Student: The target is an HD domain-containing protein. Its sequence is: MINRLHMAMIELYKGDAKRIQHFCKVHSYAKLIAQMENVDDKCLFIIETAALTHDIGIHTCEEKYGECGGKLQEKEGPAIAAGLLDRLGFDSEVSERVQYLIGHHHTYNNIDGIDYQILVEADFLVNICDDNLTKDAALKAYNNIFKTESGKKICQEMFGL

The starting design is an 84-residue minibinder: MHKEYEKRREKAKKAFALFLKWAENKISEEEFKKELKKILRGFNKLDLITALSYFDDKAVYVAGNEDKYDIAKDLIKEFLEKFN

Predicted starting complex, target first:
Amino acid sequence: MINRLHMAMIELYKGDAKRIQHFCKVHSYAKLIAQMENVDDKCLFIIETAALTHDIGIHTCEEKYGECGGKLQEKEGPAIAAGLLDRLGFDSEVSERVQYLIGHHHTYNNIDGIDYQILVEADFLVNICDDNLTKDAALKAYNNIFKTESGKKICQEMFGL
Amino acid sequence: MHKEYEKRREKAKKAFALFLKWAENKISEEEFKKELKKILRGFNKLDLITALSYFDDKAVYVAGNEDKYDIAKDLIKEFLEKFN
């Protein structure tokens, strides 16, 4: 099911190579961290699904508002993900958790659960690079956001911390 | 359409990169304000809105520099007020 979801996201974002590469990279890091943290199979499935779909609201935000900040993505993304996941035959429990994660993926206070934490960490690893942020900025994210042992190690290695 | 947003986001990145130089003490407050105003004169209303949104999304990276961050955002808001 994950491969079908990945292809569906590529099709939905046809022509937007940067966004397609972004959710591919976030998925790769989220899966790696989840496996190294030994999460159970259901948790891993939620993490992989959320990683692939977390930015699903971006094109709708651009069309509606002319911009796509984190709060607008949290507002618009969940319903779009619900529709896609339903069409692909995902369990309602998985879809509801993924919608919650999408609706909070730019909200970093009171992170609720290991799946949410891992998604946030994976997204930071990719965004620090894609936004060309500094080593000092990476250090601040490391100190304030990263909690998993695996996510911390990857962040340290990627950014020379 | 997403191409237009990407252009605005690239402008926002430029403003935030300049802020990071000031936050990291690589340029003075005077140099920062001068260069930021120069950048912002080329921004339209949507560019300024996108820049504020970008700064909000990057707030996690500014721990310990909140006063500088507030000054930077206030300058962007000042430019945005010229359109209303």

Where does it sit?

Tutor: On a site that combines a charged patch around target Lys18 and Arg19, a loop from Gly66 to Gly69, and a largely nonpolar surface including Phe124, Ile128 and Leu133, beside Asp131. The binder mainly uses helices 1 and 3. All structures and outcomes here reflect computational predictions, not laboratory measurements.

Student: What does p.Glu6Asp + p.Glu24Ile do to the binder?

Tutor: Predicted affinity decreases. In helix 1, Glu6 forms salt bridges with target Lys18 and Arg19, whereas the shorter Asp keeps only Arg19 and lies near the negative Asp16. Binder Ile24 still touches target Asp136 but loses glutamate's hydrogen bond to Thr134. Either loss could matter. The start remains the working design, the base for each mutant.

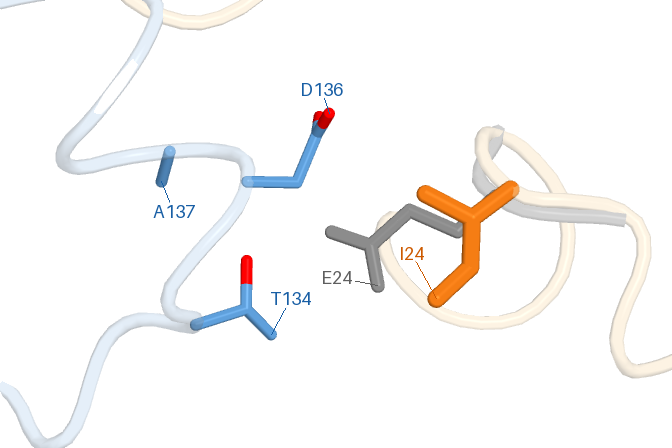
Binder p.Glu24Ile near target Thr134 and Asp136, with the old side chain gray, the new one orange and target residues blue. Dashes in these pictures mark polar contacts in a single prediction; the text follows the consensus of the predictions, so the two can differ.

Student: And p.Thr50Lys + p.Tyr61Met?

Tutor: The modelled interaction gets much weaker. In helix 3, position 50 only grazes the target either way. Met61 meets the same target residues as tyrosine, including Phe124, Ile128 and Leu133, though a flexible chain may fit them less snugly than a ring. Elsewhere, salt bridges from binder Glu6 to target Arg19 and binder Lys13 to target Asp131 disappear.

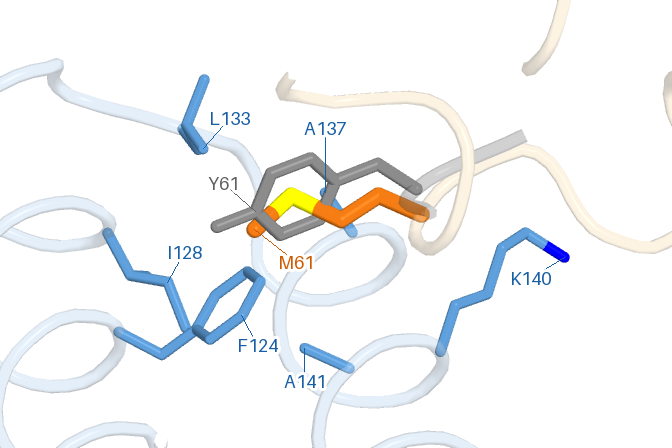
Binder p.Tyr61Met among target Phe124, Ile128 and Leu133.

Student: What about p.Arg8Val + p.Glu10Gln + p.Val62Tyr?

Tutor: That is predicted to be strongly deleterious. Helix 1 gives up Arg8's hydrogen bond to the target Gly66 backbone and Glu10's salt bridge to target Lys18, and neither replacement finds a lasting partner. The binder's loop residue 62 merely brushes target Lys140, even as tyrosine, so it probably offers little compensation.

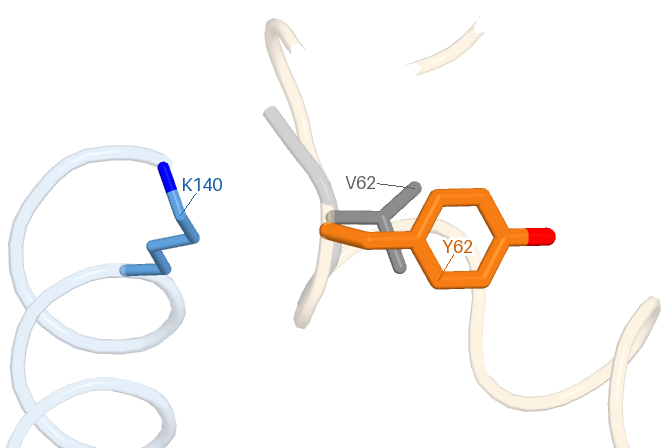
Binder p.Val62Tyr beside target Lys140.

Student: How does p.His2Tyr + p.Tyr5Leu + p.Tyr61Phe fare?

Tutor: Predicted affinity goes down. Binder Tyr2 adds contact with target Gly15, and binder Phe61 retains tyrosine's partners. Binder Leu5, however, loses target Glu67 and, lacking a hydroxyl, the hydrogen bond to the Cys68 backbone. That is a plausible cause, though it is not isolated.

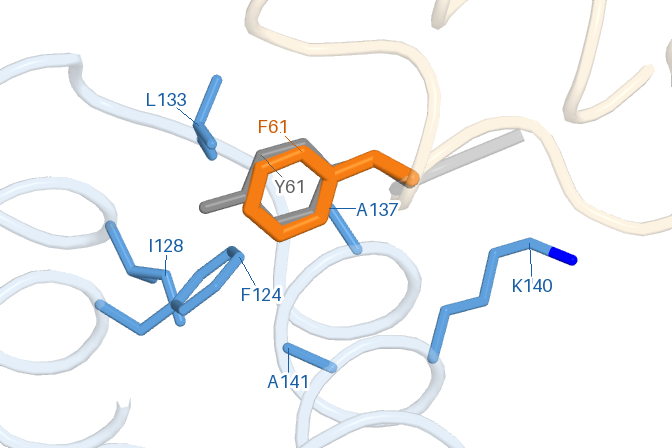
Binder p.Tyr61Phe with target Phe124, Ile128 and Leu133.

Student: What happens with p.Glu6Asp + p.Asp57Glu + p.Tyr61Lys?

Tutor: Predicted affinity decreases sharply. The binder cannot be placed reliably, so its new contacts are unknown. Lys61 would bring a charge onto the target's nonpolar surface, which is probably costly. The other changes might disturb binder Glu6's salt bridges and Asp57's hydrogen bond to the target Gly70 backbone.

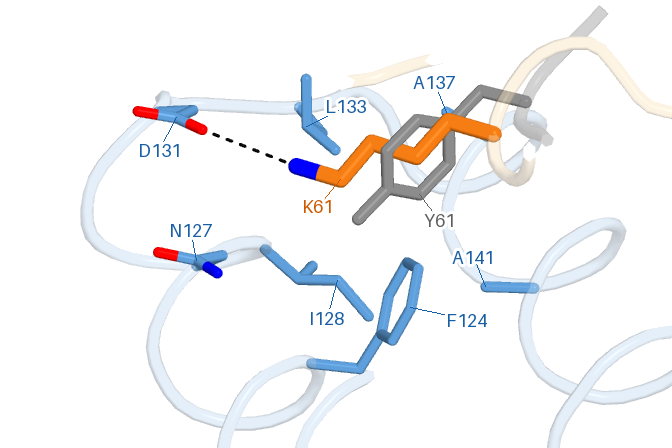
Binder p.Tyr61Lys with target Phe124, Ile128, Asp131 and Leu133.

Student: And p.His2Phe + p.Leu20Lys + p.Ile49Gly?

Tutor: The modelled interaction becomes far weaker, with no dependable arrangement of the chains. Beforehand, binder His2 rests against target Asp16, and binder Leu20 against target Thr134. Binder Ile49 hardly reaches the target, but glycine could loosen helix 3. The changes cannot be judged separately.

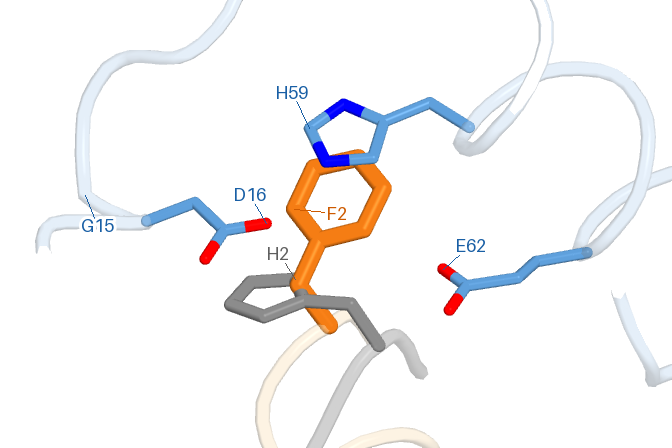
Binder p.His2Phe near target Asp16, His59 and Glu62.

Student: What comes of p.Glu10Pro + p.Asn65Trp?

Tutor: A large decrease in predicted affinity. Trp65, in a binder loop, gains contact with target Lys140, but Pro10 loses the salt bridge to target Lys18. Proline also tends to distort helices, which may explain why nearby binder Lys13 loses its salt bridge to target Asp131.

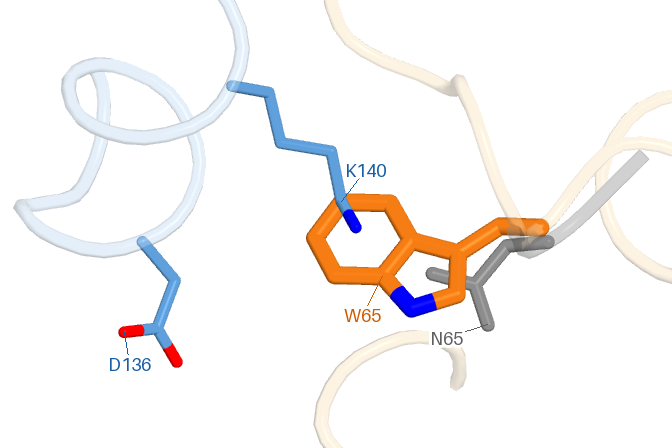
Binder p.Asn65Trp beside target Asp136 and Lys140.

Student: What about p.Glu6His + p.Thr50Ile + p.Ala63Ser?

Tutor: Predicted affinity increases, and this mutant becomes the working design. Binder His6 trades salt bridges for packing against target Lys18 and Arg19 and a hydrogen bond to Asp16, while removing a negative charge near Glu62. Binder Ile50 settles against target Glu67, which threonine only skimmed. Ser63 keeps the binder loop's backbone hydrogen bond to target Lys140. Binder His2 also gains target His59 and Glu62, although binder Arg8 loses its hydrogen bond. Less repulsion and closer packing may both contribute.

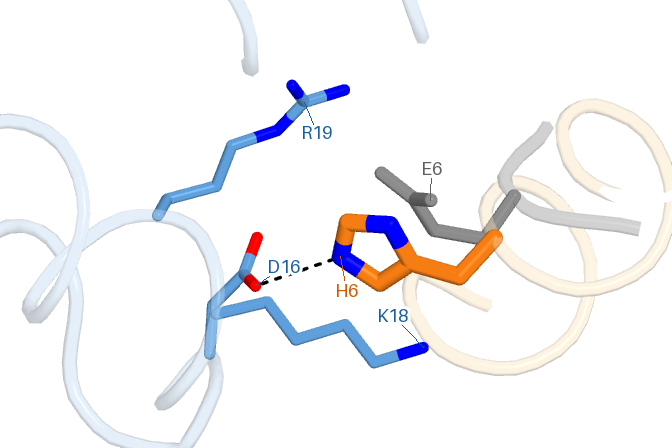
Binder p.Glu6His with target Asp16, Lys18 and Arg19.

Student: From there, what does p.His6Asn + p.Tyr54His do?

Tutor: It is predicted to be highly deleterious. Binder Asn6 loses the hydrogen bond and scarcely reaches target Asp16 and Lys18. In helix 3, His54 makes only glancing contact with target Asp131, where tyrosine packed. Both replacements may be too small for their spaces.

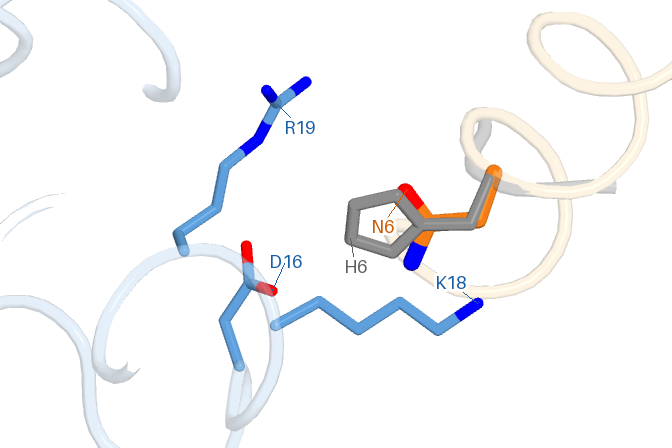
Binder p.His6Asn with target Asp16, Lys18 and Arg19.

Student: And p.Arg9Lys + p.Val60Leu?

Tutor: The modelled interaction gets weaker. In helix 1, Lys9 loses arginine's salt bridge to target Asp131 yet stays near the positive Arg19. In helix 3, Leu60 keeps target Phe124 and Ile145 but loses Tyr108. Reach and shape seem to matter even when charge and hydrophobicity are conserved.

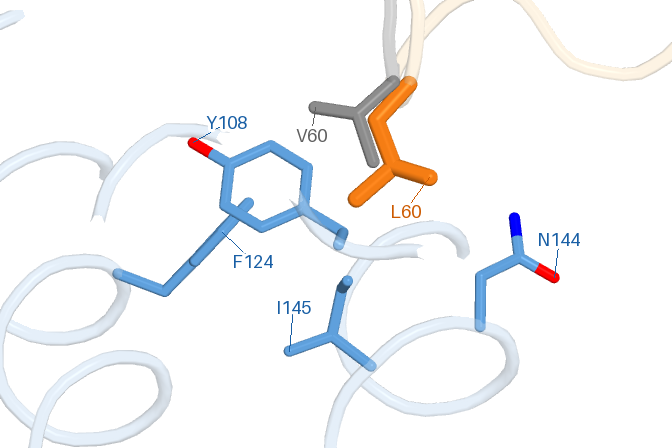
Binder p.Val60Leu among target Tyr108, Phe124 and Ile145.

Student: How about p.Leu46Gln + p.Tyr54Phe?

Tutor: The modelled interaction gets stronger, so both helix 3 changes join the working design. Gln46 keeps leucine's contact with target Gly66 and adds a hydrogen bond to its backbone, a natural partner for an amide. Binder Phe54 still lies against target Asp131, suggesting that the hydroxyl is dispensable. Neither change can take sole credit.

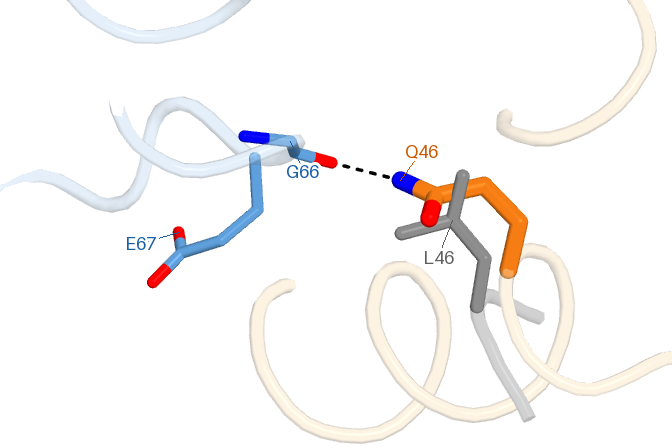
Binder p.Leu46Gln beside target Gly66 and Glu67.

Student: What follows from p.Phe16Asn + p.Leu20Lys?

Tutor: Predicted affinity falls steeply, and the binder's placement becomes uncertain. In the working design, these helix 1 residues cover target Leu133, with binder Leu20 also touching target Thr134. Polar replacements probably spoil that hydrophobic cover.

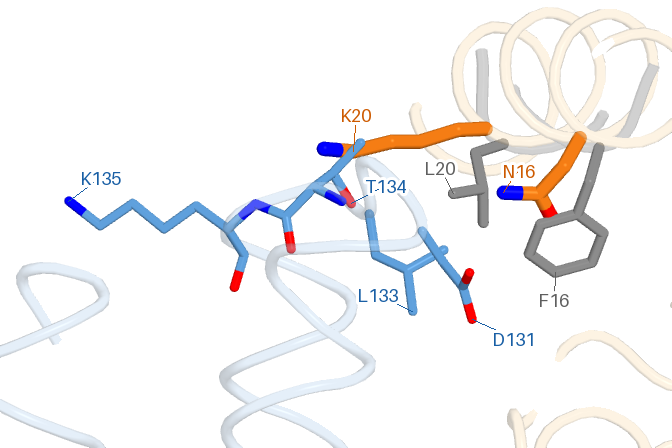
Binder p.Phe16Asn + p.Leu20Lys, overlaid on the working design's pose, near target Leu133 and Thr134.

Student: And p.Leu20Tyr + p.Phe54Ala?

Tutor: This pair is predicted to be deleterious. Binder Tyr20 leaves target Leu133, reaching Ala137 and hydrogen bonding to Asp136, while binder Glu24 loses its packing. Binder Ala54 no longer holds contact with target Asp131. The new hydrogen bond apparently cannot repay those losses.

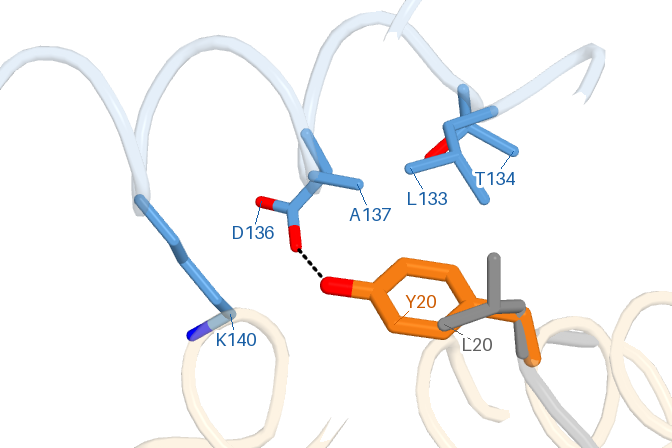
Binder p.Leu20Tyr near target Leu133, Thr134, Asp136 and Ala137.

Student: What does p.Leu20Phe + p.Asp57Glu give?

Tutor: A much weaker modelled interaction. Binder Phe20 exchanges target Leu133 for Ala137. Binder Asp57 fits against target Gly69 and hydrogen bonds to the Gly70 backbone; the longer Glu loses both and sits near the negative Asp131. That looks unfavorable, although binder Phe20 may share the blame.

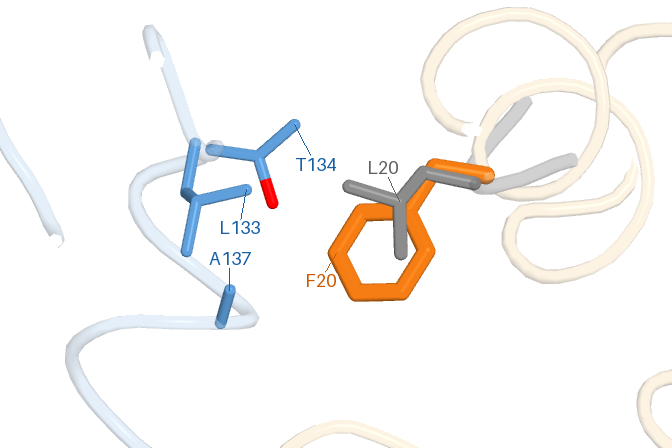
Binder p.Leu20Phe near target Leu133, Thr134 and Ala137.

Student: And p.Arg9Lys + p.Ser53Pro + p.Val60Ala?

Tutor: Predicted affinity decreases greatly, and no trustworthy complex emerges. In the working design, Ser53 hydrogen bonds to target Glu67 and the Gly69 backbone. Proline lacks the hydroxyl and may bend helix 3. Binder Ala60 offers less nonpolar surface, and Lys9 may again miss target Asp131.

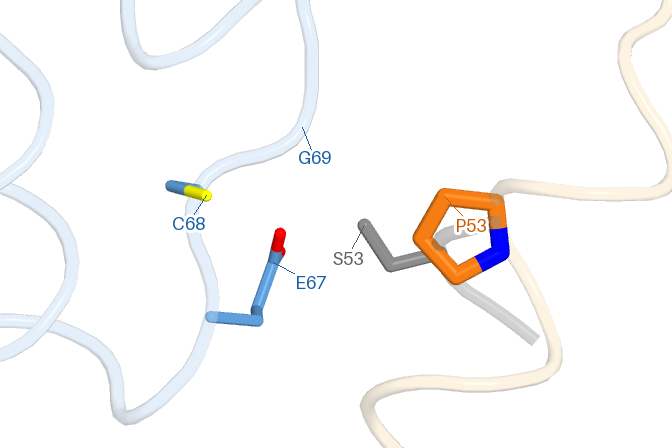
Binder p.Ser53Pro, overlaid on the working design's pose, beside target Glu67, Cys68 and Gly69.

Student: Which design is best overall?

Tutor: The one carrying p.Glu6His + p.Leu46Gln + p.Thr50Ile + p.Tyr54Phe + p.Ala63Ser. Its predicted affinity is far above the start's, and its interface is modelled with confidence. Its sequence is: MHKEYHKRREKAKKAFALFLKWAENKISEEEFKKELKKILRGFNKQDLIIALSFFDDKAVYVSGNEDKYDIAKDLIKEFLEKFN

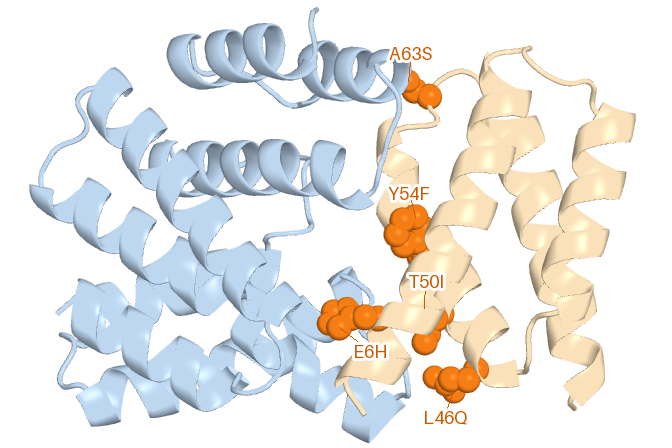
The whole final complex, with the target pale blue, the binder pale orange and side chains that differ from the start as orange spheres.

Student: So what does this target want from a binder?

Tutor: The predictions favor hydrophobic cover for its nonpolar surface: binder Phe16 and Leu20 over target Leu133, with Val60 and an aromatic Tyr61 around target Phe124. Along the target's Gly66 to Gly70 stretch, they favor hydrogen bonding from binder Tyr5, Gln46, Ser53 and the short Asp57. For the charged regions, they favor binder His2 and His6 near target Asp16, binder Glu10 opposite target Lys18, and binder Arg9, Lys58 and the Phe54 ring around target Asp131.

They disfavor prolines in the interface helices, polar or charged replacements on the hydrophobic face, and size changes that forfeit existing contacts. Because every mutant combines changes, each preference at a single position remains an inference.